Designing a minibinder for a cyclophilin TM1367-like domain

A binder at this site must cover aromatic rings and small nonpolar groups while lying next to charged side chains that are normally surrounded by water. The target is a cyclophilin TM1367-like domain-containing protein from unclassified Candidatus Omnitrophota, and the binder is a 75-residue helical protein. All structures and outcomes here are computed predictions, and none has been measured.

Target sequence: MDVSFQFGSLAVKAKFNDSNVAQVIYSALPIHSKVNRWGDEIYFEIPEKLPLESGTLNVKIGDIGYWPEGACLCLFFGKTPASIDECPRPASEVTIVGTFTASLDTLRKVVSGIKVQVLKG

Starting binder: DIEEMLDEIEEYVRKNKASKTFRRKYRQAVEAYKELKRIAKEMEEDGGELSLAYKKQKSYARMLAEELLNELKQQ

The two are predicted to dock like this:
């Protein structure tokens, strides 16, 4: 399922997978929210409150996760405060809902408070 | 409860020759919990509700404490 993230004027292409969480979120698009940063993780609240489907702490740069504790979508693009190496690490388990394509330098310019839109296509 | 977990871990560290790595992780967990308390106080002074930052820090501090307790149970 093709998805795009609009962070202000920046567009980021993504694909949602076939998880139940990803399908429910996709069906609720468009979503408007506000960016939060946690190291090299962008996270923002969405209106859907969904359970953890298949939880993991093992995420890669380019992964999109759903974090049920905050009802957030998360984009992982580098180290977080929880990281033990150069890989991203979430604060608690997430469901992997897709992947995105963007450069690290591009995403590092996306600061807390920037508006985000999540769109089909 | 994060404070109860850290109290149990602290007692282990005080009574045992814990590894250098274990002590480093313990200090990391204590610092994460201190930051959580700082965020909570800031929210209380502003009369605010739980923020996403509070939820994130709480999850992080809990993860660190739980990992240490799990290591103790598998010694």
């Amino acid at each position: 399922m093709d998805v795009s993230f609009q962070f202000g004027s920046l567009a980021v292409k993504a694909k949602f997978n076939d998880s139940n969480v990803a399908q429910v979120i996709y069906s609720a698009l468009p979503i408007h929210s506000k960016v939060n940063r946690w190291g090299d993780e962008i996270y923002f609240e969405i209106p859907e409150k969904l359970p953890l489907e298949s939880g993991t702490l093992n995420v890669k740069i380019g992964d999109i996760g759903y974090w049920p504790e905050g009802a957030c979508l998360c984009l992982f693009f580098g180290k977080t405060p929880a990281s033990i190496d150069e890989c991203p690490r979430p604060a608690s388990e997430v469901t992997i809902v897709g992947t995105f394509t963007a450069s690290l330098d591009t995403l590092r310019k996306v600061v807390s408070g920037i508006k985000v839109q999540v769109l089909k296509g | 409860d994060i404070e109860e977990m850290l109290d149990e871990i602290e007692e282990y560290v005080r009574k045992n020759k814990a590894s250098k790595t274990f002590r480093r992780k313990y200090r990391q967990a204590v610092e994460a919990y201190k930051e959580l308390k700082r965020i909570a106080k800031e929210m209380e002074e502003d009369g605010g509700e739980l923020s996403l930052a509070y939820k994130k820090q709480k999850s992080y501090a809990r993860m660190l404490a739980e990992e240490l307790l799990n290591e103790l149970k598998q010694q």

The binder initially meets the target through helix 3. Its Leu52 and Lys56 lie mainly against the target's strands, while its Ser59, Tyr60, Arg62, Met63 and Glu67 reach the target's loops. Each step applies changes to the best binder so far, called the parent sequence, and is judged against it. Only improvements are carried forward.

Step 1. Problem: What does p.Lys56Leu, in helix 3, do? Solution: Computed binding goes down. Lysine rests against target Trp38, Tyr43, Trp67 and Ala91 and forms a salt bridge with target Glu41. Leucine keeps the packing but loses the bridge. Charge and shape change together here, so the cost could as easily come from fitting a branched side chain among the rings.

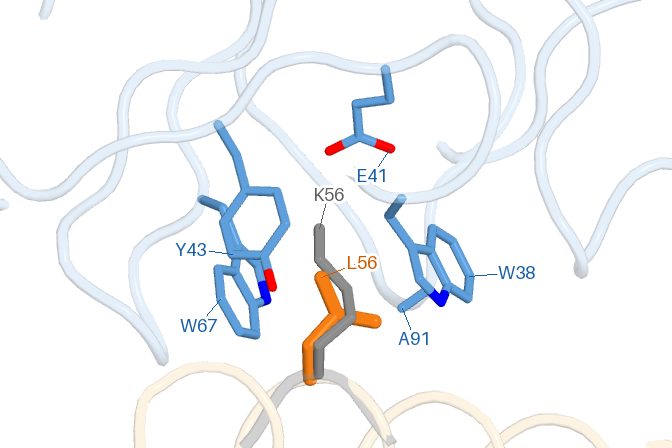
The p.Lys56Leu change, with the old side chain gray, the new one orange, and target Trp38, Glu41, Tyr43, Trp67 and Ala91 blue. These views use one predicted model apiece and draw its polar contacts as dashes; some don't hold up in repeat predictions, and the text doesn't count them.

Step 2. Problem: How do p.Leu52Arg, p.Lys55Pro and p.Tyr60Leu fare together in helix 3? Solution: The variant scores below the parent sequence. Arg52 gains a salt bridge to target Glu45 and a hydrogen bond to the backbone of target Gly70, and Pro55 meets target Trp67. Leu60 keeps tyrosine's packing partners but loses its hydrogen bond. Helix strain from proline or the missing ring may outweigh the gains, though neither is isolated.

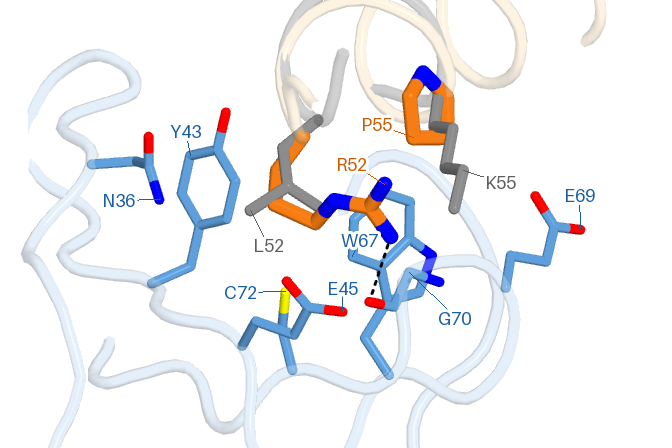
The p.Leu52Arg and p.Lys55Pro changes near target Tyr43, Glu45, Trp67 and Gly70.

Step 3. Problem: What follows from p.Lys56Trp? Solution: Computed binding goes down sharply. Tryptophan touches the same target rings and reaches target Cys74, but lies against target Glu41 with no charge to pair with it. The rigid indole is probably too bulky for this space, so touching more of the target need not mean fitting it better.

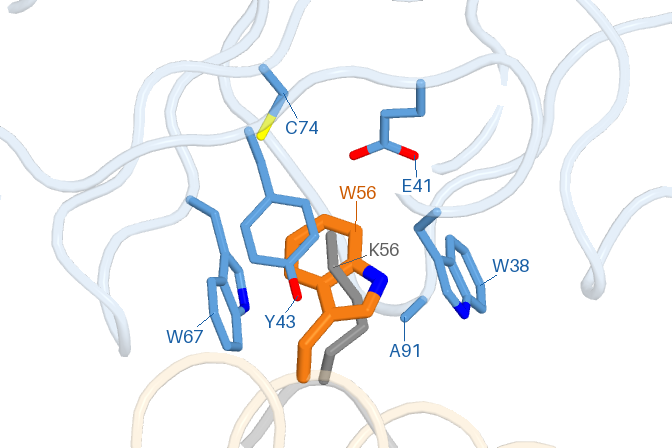
The p.Lys56Trp change among target Trp38, Glu41, Tyr43, Trp67 and Cys74.

Step 4. Problem: How does the design respond to p.Tyr60Phe? Solution: The predicted effect is neutral, and the change is not kept. Phenylalanine covers target Trp38, Pro81 and Ala82 as tyrosine does, but lacks the hydrogen bond to the backbone of target Pro81. The hydroxyl therefore seems to add little, perhaps because water can serve that backbone equally well.

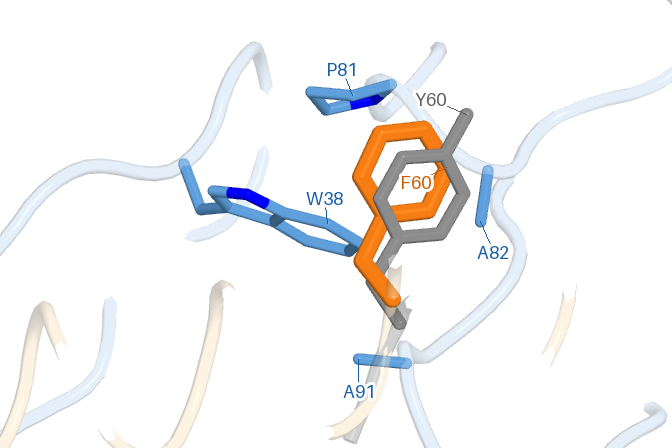
The p.Tyr60Phe change beside target Trp38, Pro81 and Ala82.

Step 5. Problem: What is the effect of p.Met63Tyr, further along helix 3? Solution: The predicted effect is negative. Methionine leans on target Arg89, whereas tyrosine meets target Leu57 instead. Binder Leu52 also loses target Gly70, binder Ser59 loses target Ala91, and binder Tyr60 gives up its hydrogen bond while gaining target Ala91. Such scattered differences suggest that the ring shifts the whole helix.

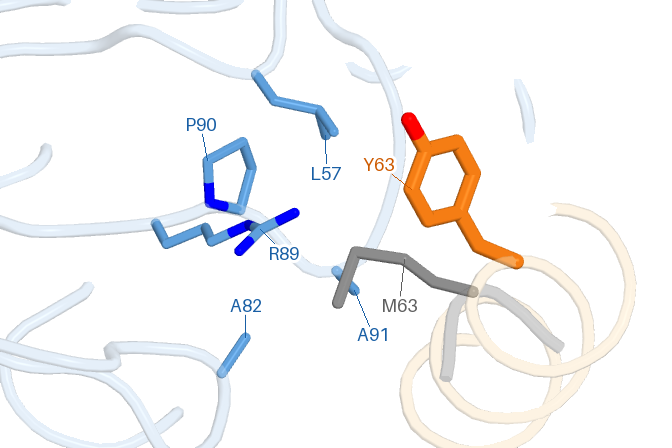
The p.Met63Tyr change with target Leu57, Arg89 and Ala91.

Step 6. Problem: What happens when p.Gln28His in helix 2 joins p.Ser59Thr and p.Glu67Leu in helix 3? Solution: Computed binding goes down. Thr59 sits against target Trp67, Ala91 and Ser92 but lacks serine's hydrogen bond to target Glu69, and His28 loses a faint touch on target Pro81. Target Arg89 loses both its salt bridge to binder Glu67 and its contact with binder Met63. That is a plausible cause, although the changes are not separated.

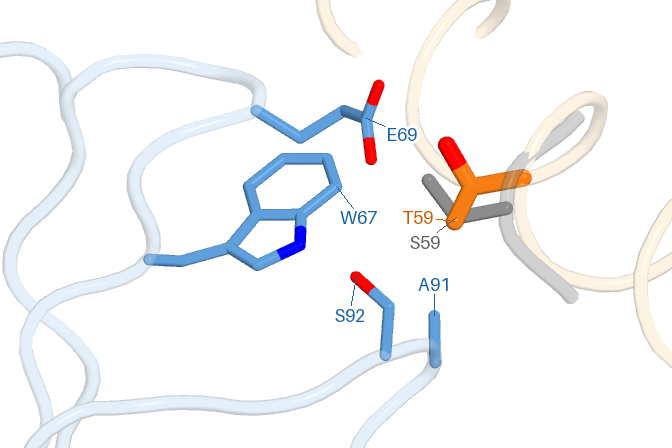
The p.Ser59Thr change near target Trp67, Glu69, Ala91 and Ser92.

Step 7. Problem: How does p.Ser59Ala compare with the parent sequence? Solution: It scores above it and becomes the new parent sequence. Alanine gives up the hydrogen bond to target Glu69 but stays against target Ala91, which binder Met63 now also reaches. A methyl group probably suits this close, nonpolar contact better than a hydroxyl, and alanine also favors helix formation.

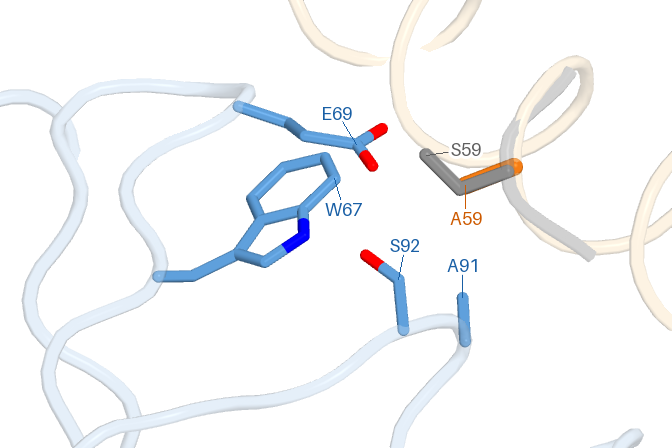
The p.Ser59Ala change near target Trp67, Glu69, Ala91 and Ser92.

Step 8. Problem: What comes of combining p.Leu52Val, p.Tyr60Arg and p.Met63Gly? Solution: The predicted effect is strongly negative. The shorter Val52 touches target Tyr43 and Glu45 but no longer target Gly70 or Cys72, and Arg60 loses target Ala82. Gly63 has no side chain to offer target Arg89 and Ala91, and binder Glu67 loses its salt bridge. Thinner packing along the helix, together with glycine's flexibility, likely explains the drop.

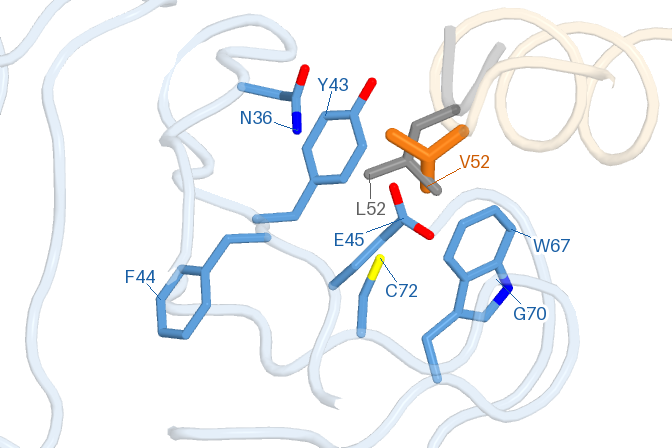
The p.Leu52Val change with target Tyr43, Glu45, Gly70 and Cys72.

Step 9. Problem: Where do p.Lys55Tyr, p.Lys56Arg and p.Tyr60Arg leave the design? Solution: It scores far below the parent sequence. The prediction cannot place this binder reliably, so its contacts cannot explain the result. In the parent sequence, Lys56 and Tyr60 both lie against target Trp38, and two arginines may be hard to accommodate there, but this is conjecture.

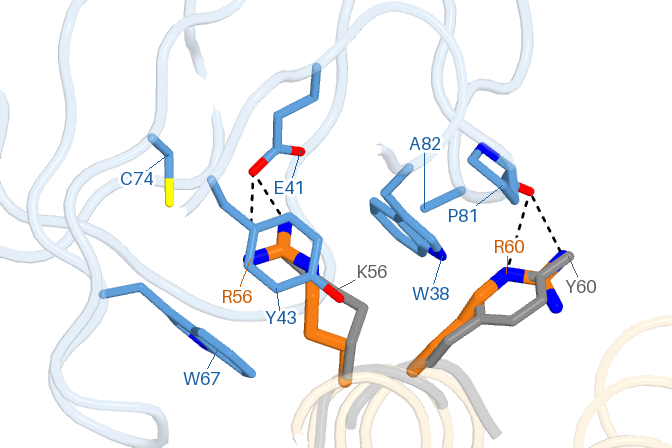
The p.Lys56Arg and p.Tyr60Arg changes with target Trp38, Glu41, Tyr43 and Pro81.

Step 10. Problem: What does p.Tyr60Thr do? Solution: Computed binding goes down. Threonine retains target Trp38 and Ala82 but falls short of target Pro81, and binder Met63 loses target Ala91. New hydrogen bonds from binder Gln28 to the target backbone at Pro81 and Ser83 do not compensate. Since phenylalanine is tolerated here, the ring's broad surface appears to be what matters.

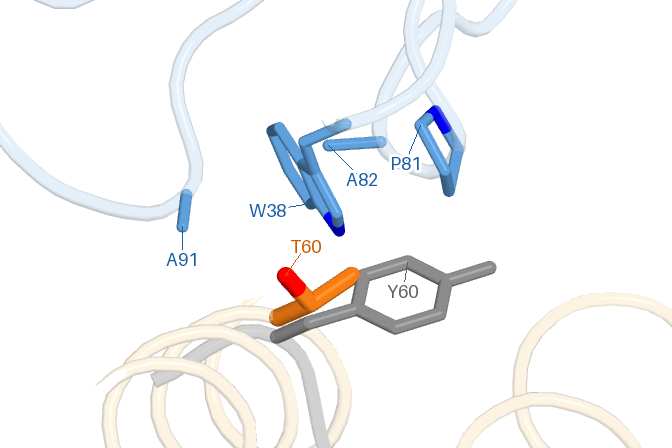
The p.Tyr60Thr change beside target Trp38, Pro81 and Ala82.

Step 11. Problem: What results from p.Asn16Lys in a loop, with p.Glu42Leu and p.Met43Tyr in helix 2? Solution: Computed binding stays about level, and the parent sequence stands. None of these positions holds a lasting contact with the target before or after, which probably explains why even new charges make little difference.

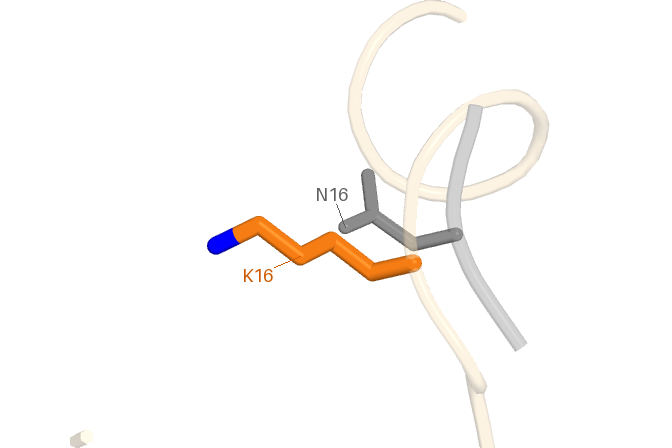
The p.Asn16Lys change, with no target residue near enough to draw.

Step 12. Problem: How does p.Glu67Arg, late in helix 3, fare? Solution: The predicted effect is negative. The salt bridge with target Arg89 gives way to positive charges lying close together, and binder Met63 loses target Arg89 and Ala91. Repulsion likely loosens this end of the interface, including the neighboring packing.

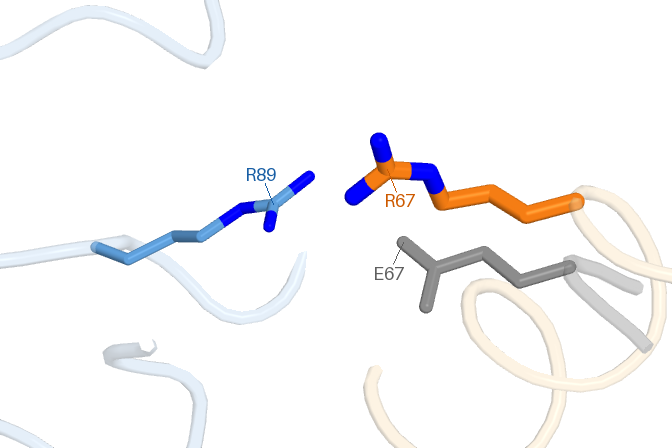
The p.Glu67Arg change next to target Arg89.

Step 13. Problem: What is the outcome of p.Lys56Met? Solution: It scores about even with the parent sequence and is not kept. Methionine lies against target Trp38, Tyr43 and Trp67 without a salt bridge to target Glu41. Set beside leucine and tryptophan, this suggests that a slender, flexible chain matters more here than charge. The bridge may only just repay the cost of taking lysine out of water.

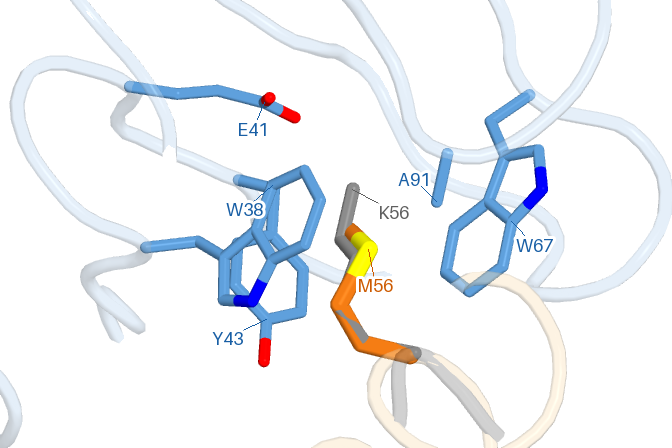
The p.Lys56Met change among target Trp38, Glu41, Tyr43 and Trp67.

Step 14. Problem: What do p.Ala53Pro, p.Gln57Ala and p.Tyr60Phe do together in helix 3? Solution: Computed binding goes up, and all three enter the parent sequence. Pro53 grazes target Tyr43, as alanine does, and also target Asn36, which binder Leu52 now contacts. Ala57, like glutamine, has no stable target partner, and Phe60 keeps the ring contacts without the hydrogen bond. Because p.Tyr60Phe alone is neutral on the starting sequence, the others may help by settling the helix, whose first turn can accept proline. No single change can be credited.

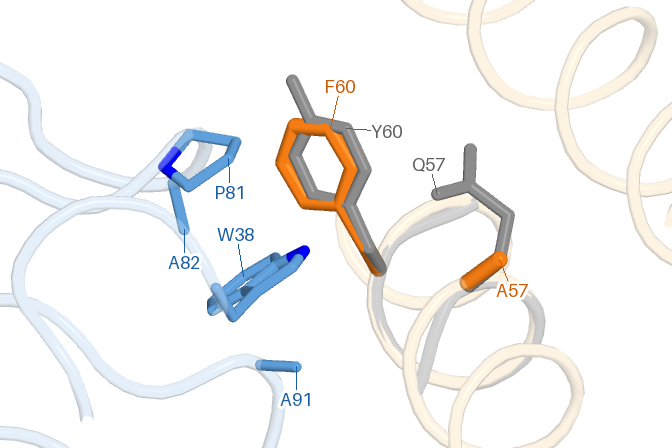
The p.Tyr60Phe and p.Gln57Ala changes with target Trp38, Pro81 and Ala82.

Step 15. Problem: How does the set p.Gln28Asn, p.Lys56Arg and p.Arg62Phe compare? Solution: It scores below the parent sequence. Arg56 preserves lysine's packing and salt bridge, but Phe62 loses the bridge to target Glu69 with nothing in its place. Asn28 no longer brushes target Pro81, and binder Leu52 loses target Asn36 and Glu45. The missing charge pair or the broader tip of Arg56 could each be responsible.

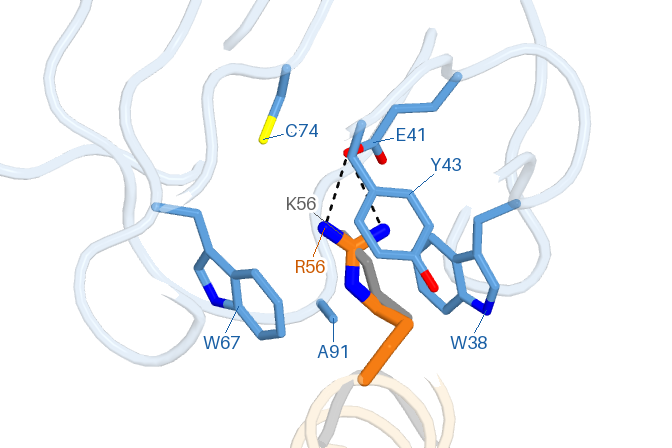
The p.Lys56Arg change among target Trp38, Glu41, Tyr43 and Trp67.

Step 16. Problem: What does p.Lys55Tyr do on its own? Solution: Computed binding goes down. Lysine only skims target Trp67, Glu69 and Gly70, and tyrosine skims just the tryptophan. Such light contacts do not readily explain the result, though a loose attraction to the acidic target Glu69 may be lost.

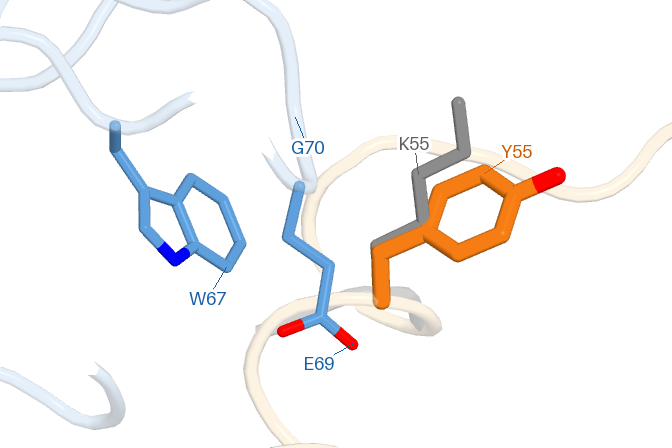
The p.Lys55Tyr change near target Trp67, Glu69 and Gly70.

Step 17. Problem: What follows from p.Leu50Met, in the loop before helix 3? Solution: The predicted effect is neutral, so leucine stays. One nonpolar side chain replaces another of similar size, and neither engages the target consistently.

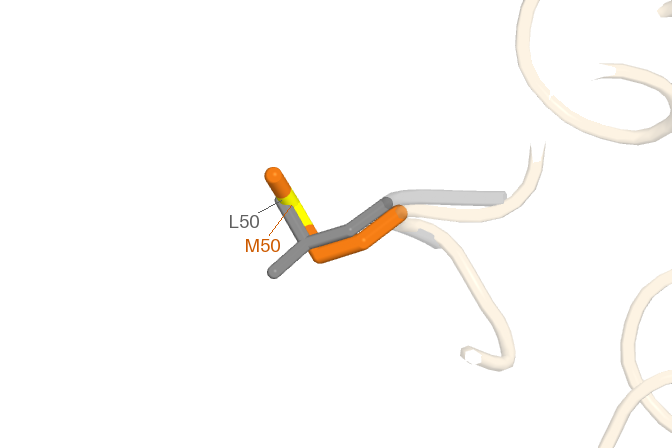
The p.Leu50Met change, with no target residue close enough to show.

Step 18. Problem: How does the design respond to p.Asp7Glu, in helix 1? Solution: Computed binding is essentially unchanged, and aspartate stays. The side chain grows by one carbon and keeps its charge, with no stable target contact in either form.

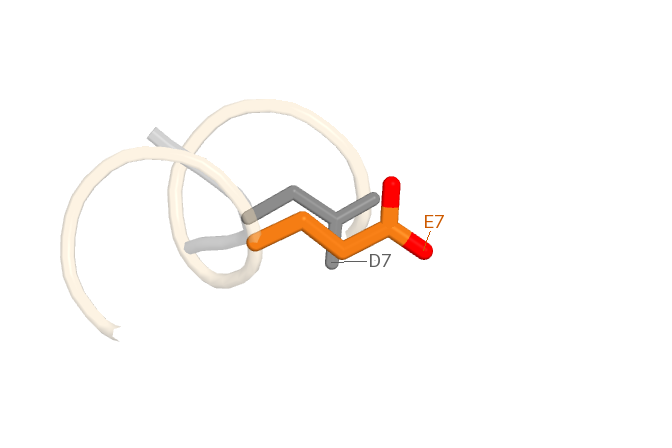
The p.Asp7Glu change, with no target residue in drawing range.

The best design overall comes from step 14. It carries p.Ala53Pro, p.Gln57Ala, p.Ser59Ala and p.Tyr60Phe, scores above the starting binder, and has a confidently predicted interface.

Final binder: DIEEMLDEIEEYVRKNKASKTFRRKYRQAVEAYKELKRIAKEMEEDGGELSLPYKKAKAFARMLAEELLNELKQQ

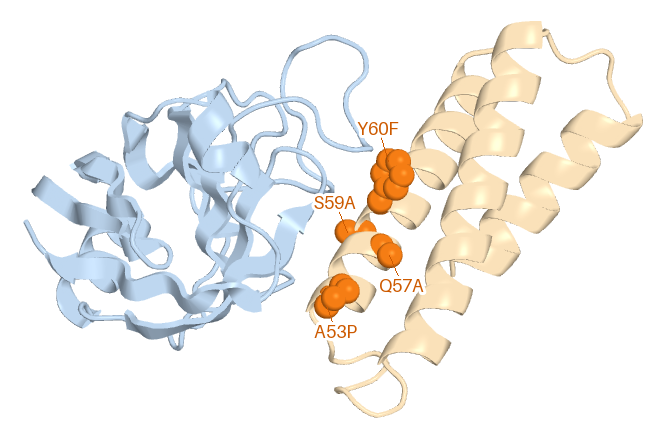
The whole final complex, with the target pale blue, the binder pale orange, and side chains that differ from the start as orange spheres.

The predictions favor a helix with a closely fitted, largely nonpolar center and complementary charges beside it. Binder position 56 suits a slender chain, lysine or methionine, among target Trp38, Tyr43 and Trp67. Position 60 suits an aromatic ring, phenylalanine or tyrosine, over target Trp38, Pro81 and Ala82, and position 59 does better with alanine than serine against target Ala91. Binder Leu52 covers target Tyr43 and Cys72 at one end, although its replacements appear only alongside other changes. At the other end, binder Met63 and an acidic Glu67 hold target Arg89. Near target Glu69, the predictions favor keeping binder Lys55 and, less certainly, Arg62. Binder Pro53 and Ala57 are favored as a group with Phe60.

The predictions disfavor leucine or tryptophan at binder position 56, loss of the ring at 60, tyrosine at 55 or 63, and a positive charge at 67. Changes tried away from the interface make little difference. At its center, side-chain shape appears to count for more in predicted binding than keeping every hydrogen bond or salt bridge.